# Editing a minibinder against ADP-ribose pyrophosphatase

The site on this ADP-ribose pyrophosphatase posed a problem of mixed chemistry. A loop and its neighboring strand offered hydrogen-bonding groups, while an adjacent helical surface set greasy side chains among charged ones. A binder had to meet both kinds of surface in a single pose.

Target sequence: MPTDAVQVFKGILFDVYQWQQELFDGSFATFEKLSRNDSAVIIPILPNGKLLLAYDEQPGRDPVITFPGGQGEEGESSEVMARRELLEETGYEADELILLRASQPSSKIDWAIYTFIARGLRKVQEAELDAGERITLREVTLDELIDMAEDPLFQNRELVIDLVKARYDTEARASLEKLLFG

Starting binder, 70 residues: SEEERAKARKLADFLRRMLRSRSADDLDDDIREQLEEFLDNAKAGAEALKAVLKVYFGDDREFQRFLASL

Predicted structure:
Amino acid sequence: MPTDAVQVFKGILFDVYQWQQELFDGSFATFEKLSRNDSAVIIPILPNGKLLLAYDEQPGRDPVITFPGGQGEEGESSEVMARRELLEETGYEADELILLRASQPSSKIDWAIYTFIARGLRKVQEAELDAGERITLREVTLDELIDMAEDPLFQNRELVIDLVKARYDTEARASLEKLLFG
Amino acid sequence: SEEERAKARKLADFLRRMLRSRSADDLDDDIREQLEEFLDNAKAGAEALKAVLKVYFGDDREFQRFLASL
Repeated sequence: MPTDAVQVFKGILFDVYQWQQELFDGSFATFEKLSRNDSAVIIPILPNGKLLLAYDEQPGRDPVITFPGGQGEEGESSEVMARRELLEETGYEADELILLRASQPSSKIDWAIYTFIARGLRKVQEAELDAGERITLREVTLDELIDMAEDPLFQNRELVIDLVKARYDTEARASLEKLLFG
Repeated sequence: SEEERAKARKLADFLRRMLRSRSADDLDDDIREQLEEFLDNAKAGAEALKAVLKVYFGDDREFQRFLASL
């Protein structure tokens, strides 16, 4: 998004920006992009080698399954955001965060998702979960996580291909283990 | 086996067609990019390709017909 883009609408989740874009023929057109705060996803590796997942129970619906995460606050770096979200949702601090992936889900939205692996977990407080939601933290083995790739309730779609590869290819499995556990 | 390699080629070709069709219009851009990288990996086997197709296109009628024809 160009530095001369102008905010034309301020929303709750999204802001809208517009600018005049020079086209290849030298003429100009109005271009538009959405913007929102970036997000972090944290893959927490417990000392026992299991992974920590959030099971979010929904009234009248099947529960959804995600890794801890959330959107950033003003001025946060991706690492600060990830550490804050991990602490708030699980009560853990981590000795080490490793950036696995930075991705942009949509070219029409100025929005990045940072996925971190978190190791060296120490529980330092209780989770600060929303009172209106029923969220249960559960420990899963790597095998259980790999089996979740094909579960429609598993919401981390950005991880599915890595998990499917690990399910059917021993070399891919070994690479994933090295990435997660070091 | 030659049979498994032939099946993988059919599944990979089908996934390429789905990505270029309107069936892929609702995919997030980063997911589409991951699927294209997955297809460029010559090591993708038939079971992995089928699982990926089921996750992203499992309700697609063209995919269901394709599966029945294998």

The structures and the verdicts on binding all came from computation, and none was measured.

At the start, the binder's second helix ran from the target's Ser103–Ser107 segment to its Ile161 and Lys165. The third helix lay against the target's Glu150, Val160, Val164 and Tyr168. Throughout, residues numbered above 100 belong to the target and the others to the binder. Each round edited the best design so far, called the reference, and was judged against it.

## Round 1: F38K and A51M

Together, F38K and A51M were a large predicted setback. The binder's Phe38 had rested on the target's Ile161 and Lys165, and Ala51 on Glu150 and Val164. The variant could not be placed with confidence. Lysine may have brought a positive charge too near Lys165, or methionine may have overfilled the room that alanine occupied. The pairing left the blame unassigned.

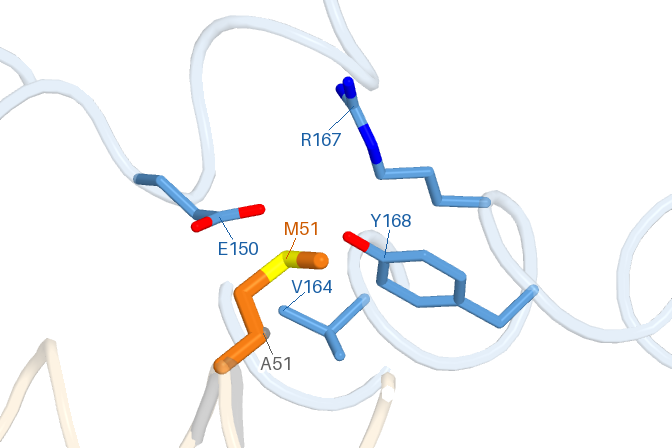
A51M laid onto the earlier pose near Glu150, Val164, Arg167 and Tyr168, with the old side chain gray, the new one orange and target residues blue. The close-ups each come from a single predicted structure, whose polar contacts are dashed; the discussion ignores those that don't recur across predictions.

## Round 2: V55D

With V55D, predicted binding was greatly diminished. Val55, on the third helix, had packed against the target's Glu150 and Val160, and no reliable pose emerged with aspartate. A carboxylate there would probably have to shed water beside a hydrocarbon while facing another negative charge.

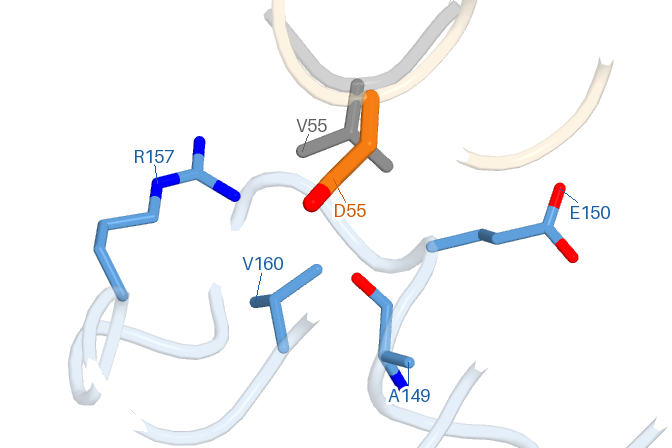
V55D laid onto the earlier pose among the target's Ala149, Glu150, Arg157 and Val160.

## Round 3: L35E

The computed affinity of the L35E variant came out far behind that of the reference. Leu35, on the second helix, had met the target's Ile161, and the variant had no dependable placement. Isoleucine cannot compensate a buried charge, so glutamate plausibly gave up a nonpolar contact and added a desolvation cost.

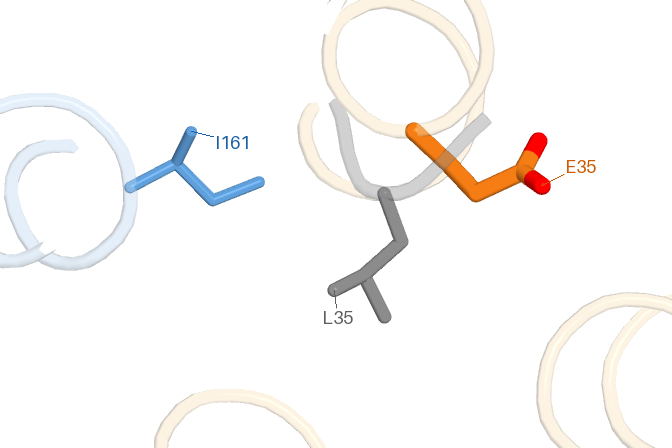
L35E beside the target's Ile161.

## Round 4: D29I and F38S

D29I with F38S strongly disfavored modelled binding. Asp29 had formed a backbone-to-backbone hydrogen bond with the target's Pro105, touched Ser106 and hydrogen-bonded to Ser107. The variant's pose was uncertain. Isoleucine has no side-chain group for hydrogen bonding, and serine could hardly cover Ile161 and Lys165 as Phe38 had, so either edit could have been responsible.

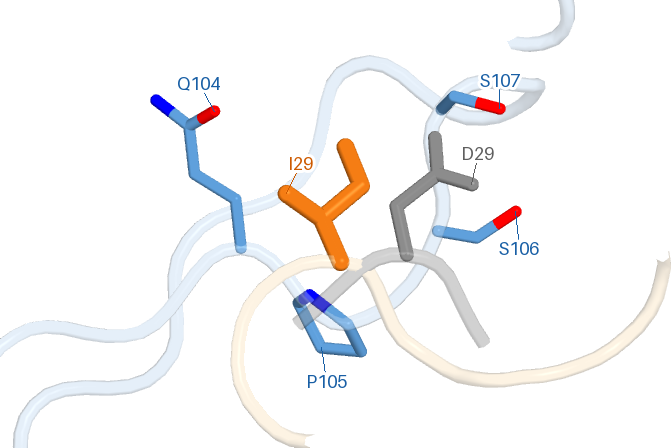
D29I at the target loop of Gln104, Pro105, Ser106 and Ser107.

## Round 5: D30N and Q34R

The interface with D30N and Q34R was predicted to be much worse than the reference's. Asp30 had hydrogen-bonded to the target's Ser103 and packed along Ser103 to Pro105, whereas asparagine only bonded to the Gln104 backbone. Arg34 preserved Gln34's bond to the Glu158 backbone but brought its positive charge near Arg101. The binder's Asp29 also lost much of its hold on the loop. Both repulsion and a disturbed bonding network may have contributed.

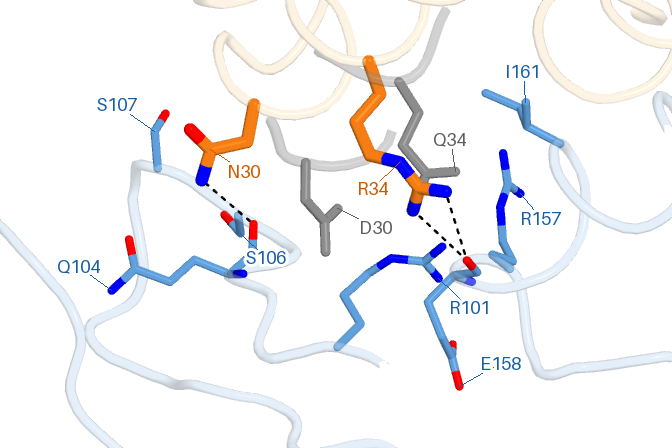
Q34R and D30N near the target's Arg101, Gln104, Ser106, Ser107, Arg157, Glu158 and Ile161.

## Round 6: Q34E and F38I

Q34E and F38I amounted to a severe setback in the prediction, and no trustworthy pose was found. Glutamate lacks the amide donor with which Gln34 may have bonded to the Glu158 backbone, and it would add a negative charge near that acidic residue. Isoleucine kept position 38 nonpolar but lacked the ring's reach over Ile161 and Lys165. Their effects could not be separated.

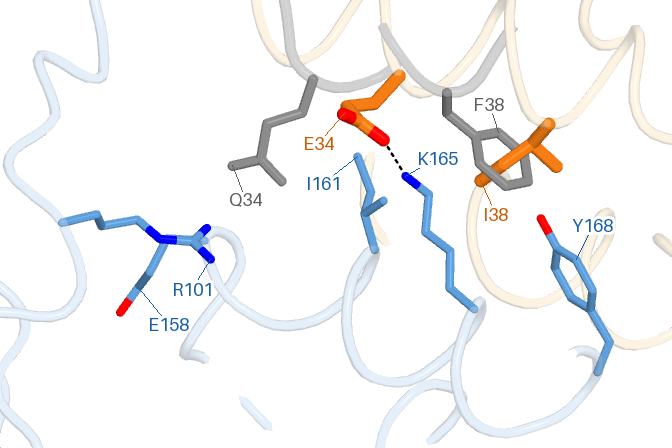
Q34E and F38I with the target's Arg101, Glu158, Ile161, Lys165 and Tyr168.

## Round 7: Q34T and L35I

Under Q34T and L35I, expected binding fell sharply. The reference had contacted Glu158 through Gln34 and Ile161 through Leu35, but the variant could not be positioned reliably. Threonine may have been too short to reach the target backbone. Both new residues also branch at the beta carbon, which changes packing and tends to suit a helix less well.

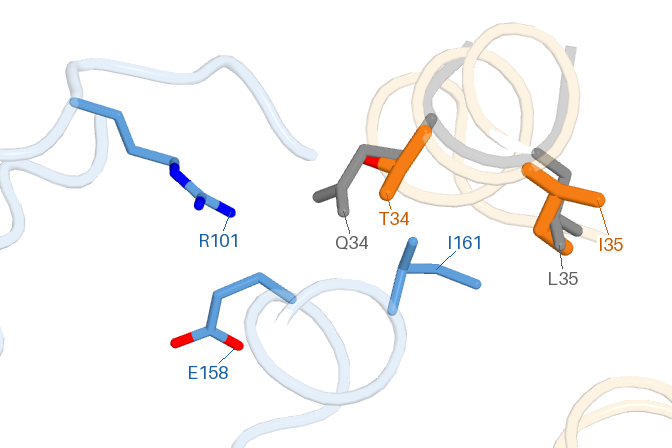
Q34T and L35I near the target's Arg101, Glu158 and Ile161.

## Round 8: L35Y

In predicted affinity, the L35Y variant trailed the reference by a wide margin. Leucine's contact with Ile161 gave way to an unresolved pose. Tyrosine offers plenty of nonpolar surface, but it is bulky, flat and tipped with a hydroxyl. Taken with L35E, this suggested that the position depended on shape as well as greasiness.

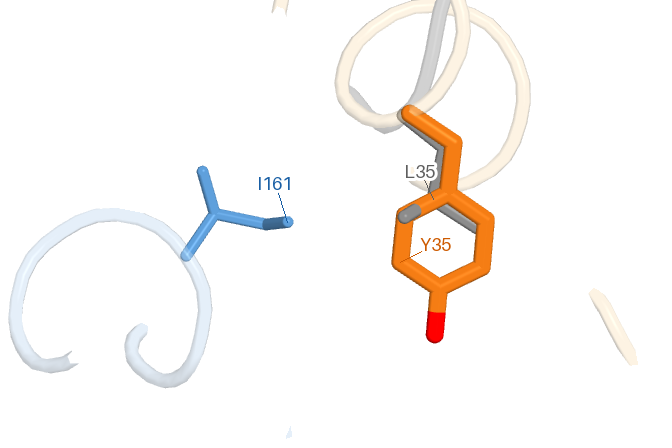
L35Y next to the target's Ile161.

## Round 9: I31S

I31S, in the second helix, weighed heavily against computed binding. Ile31 had packed on the target's Arg157 and Glu158, while serine made no lasting contact. The binder's Asp30 also slipped off Gln104 and Pro105, and Tyr56 off Val160. Charged side chains have hydrocarbon stems, and isoleucine probably steadied its neighbors by lying against them.

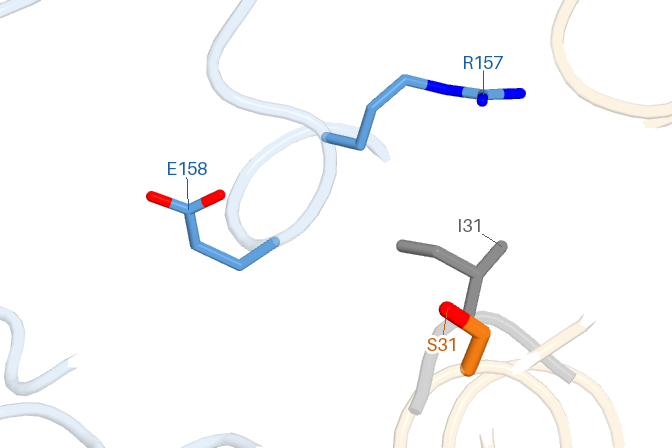
I31S beside the target's Arg157 and Glu158.

## Round 10: D29E and D40A

With D29E and D40A, the interface was predicted to be better than the reference's. Glu29 retained all of aspartate's contacts with Pro105, Ser106 and Ser107, and added packing on Ser107. Position 40 had no steady target contact before or after. The longer acid may have fitted the loop more closely, and alanine may have stabilized the second helix, but neither was tested alone. Both edits were carried into the new reference.

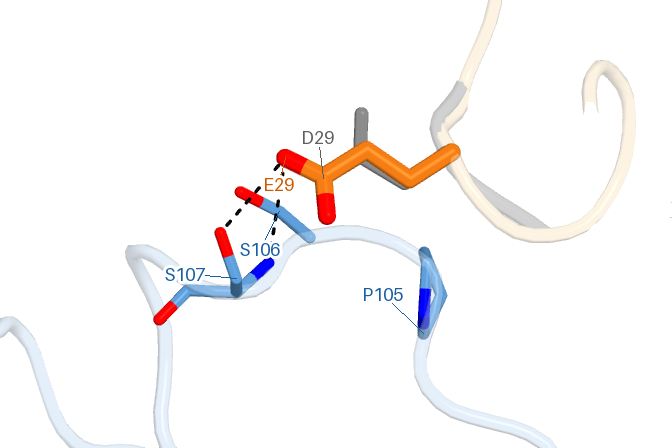
D29E against the target's Pro105, Ser106 and Ser107.

## Round 11: D30S

D30S was a predicted setback. Aspartate had hydrogen-bonded to Ser103 and packed along Ser103, Gln104 and Pro105, but serine only grazed them. The binder's Ile31 also lost contact with Glu158. Although still polar, serine was apparently too short to do the same work.

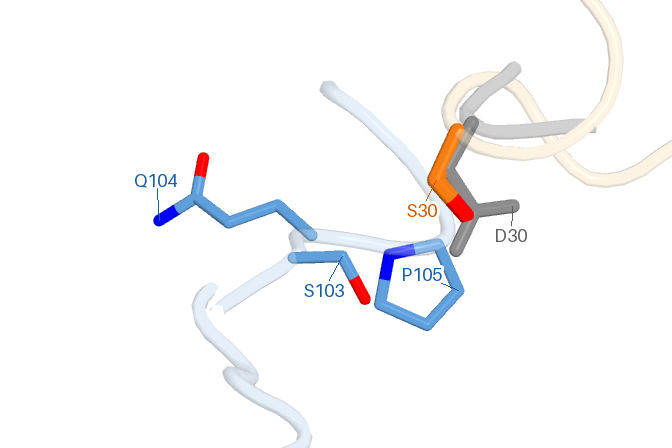
D30S facing the target's Ser103, Gln104 and Pro105.

## Round 12: E29D and L35F

E29D and L35F together cut modelled binding steeply. The reference had held the loop through Glu29 and Ile161 through Leu35, while the variant yielded no convincing pose. Aspartate at 29 had been compatible with a pose in the starting design, so suspicion fell more on phenylalanine. That reading echoed L35Y, although this round did not isolate it.

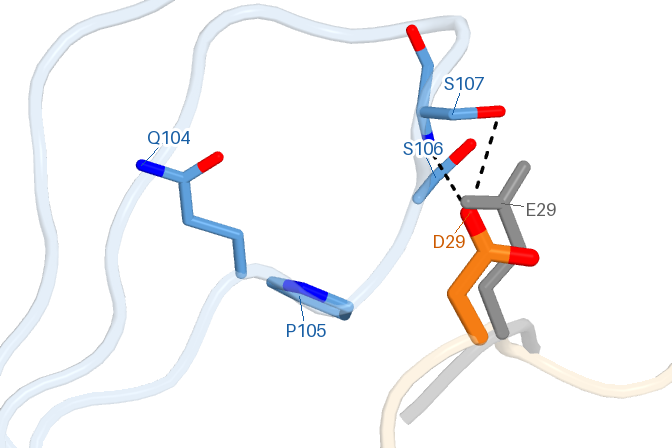
E29D beside the target's Gln104, Pro105, Ser106 and Ser107.

## Round 13: V55I

The predicted affinity of the V55I variant came out ahead of the reference's. Isoleucine kept valine's packing on Glu150 and Val160, though a backbone hydrogen bond to Arg157 disappeared. The binder's Gln34 gained contact with Ile161, while Ile31 left Glu158 and Ala51 left Glu150 and Val164. These exchanges did not clearly explain the gain, but the extra carbon may have filled the space better. V55I joined D29E and D40A in the reference.

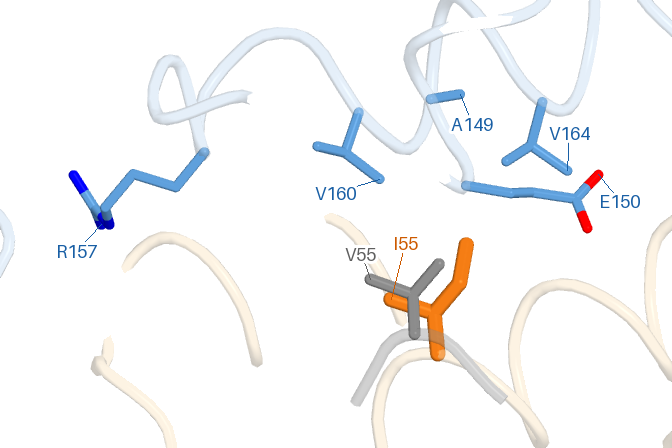
V55I among the target's Ala149, Glu150, Arg157, Val160 and Val164.

## Round 14: D30E and Y56Q

D30E and Y56Q markedly disfavored predicted binding, leaving the pose in doubt. In this reference, Asp30 formed a salt bridge with Arg157 in addition to its contacts from Ser103 to Pro105, and Tyr56 packed on Ile161. Glutamate kept the charge but may have overshot those partners, while glutamine removed an aromatic surface. Either could have caused the decline.

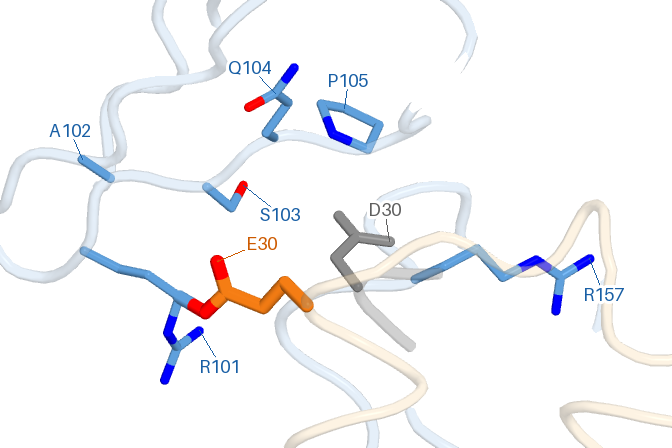
D30E with the target's Arg101, Ala102, Ser103, Gln104, Pro105 and Arg157.

## Round 15: D30S

D30S, now tried alongside Ile55, gave a computed interface worse than the reference's. Serine again merely brushed Ser103 to Pro105, losing the Ser103 hydrogen bond and the Arg157 salt bridge. The binder's Tyr56 gained contact with Val160, evidently without making up the difference. The same outcome in two backgrounds strengthened the case for aspartate.

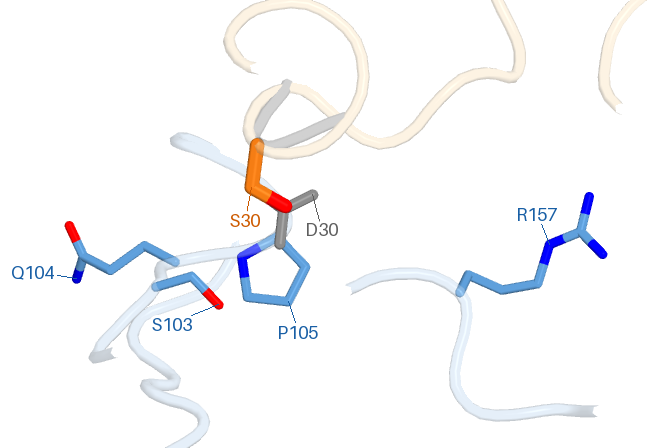
D30S near the target's Ser103, Gln104, Pro105 and Arg157.

## Round 16: E47K and A48I

E47K and A48I made a major predicted setback. Both third-helix positions still packed on the target's Tyr168, and Ile48 also reached Lys165, while the binder's Tyr56 shifted from Ile161 to Val160. Such modest changes did not account for so large a drop. The charge reversal may have been unfavorable, or isoleucine's bulk may have nudged the helix aside.

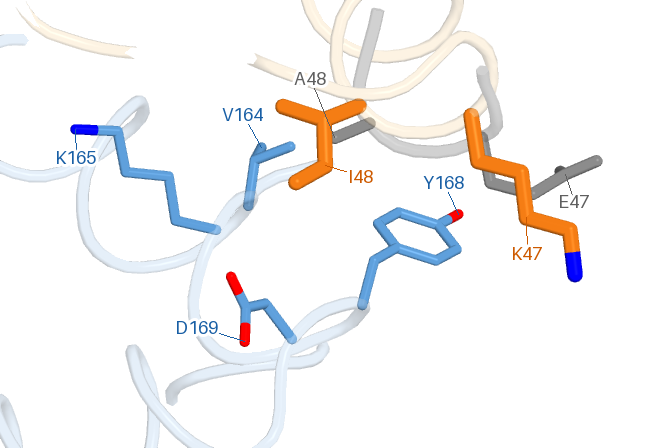
A48I and E47K near the target's Val164, Lys165, Tyr168 and Asp169.

## The resulting design

The best design was the reference from round 13, carrying D29E, D40A and V55I. It was predicted to bind better than the start, and its interface was modelled with confidence.

Final sequence: SEEERAKARKLADFLRRMLRSRSADDLDEDIREQLEEFLANAKAGAEALKAVLKIYFGDDREFQRFLASL

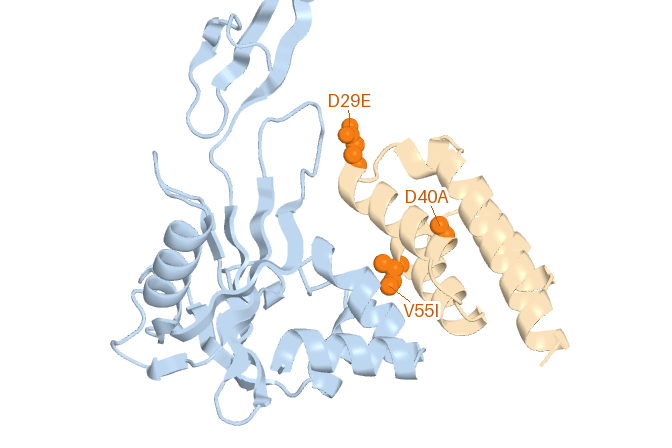
The whole final complex, with the target pale blue, the binder pale orange and side chains that differ from the start as orange spheres.

## What this target wants from a binder

At the target's strand and loop, the predictions favored acidic binder residues. Aspartate at 30 reached Ser103 and Arg157, and the unedited Asp28 also paired with Arg157. Glutamate at 29 held Pro105 to Ser107, though its advantage was seen only together with Ala40.

On the helical surface, they favored closely fitted nonpolar side chains: Ile31 on Arg157, Leu35 on Ile161, and isoleucine over valine at 55, against Glu150 and Val160. Gln34, Phe38 and Tyr56 gathered around Ile161, with Gln34 also bonding to the Glu158 backbone, while Glu47 and Ala48 met Tyr168. Keeping these five looked prudent, but they were only ever changed in paired edits. Val52, on Val164, went untested.

The predictions argued most directly against an acid at 35 or 55, tyrosine at 35, and shrinking 30 or 31 to serine. More tentatively, they discouraged phenylalanine at 35, positive charge near the target's Arg101 or Lys165, and added bulk at 48 or 51.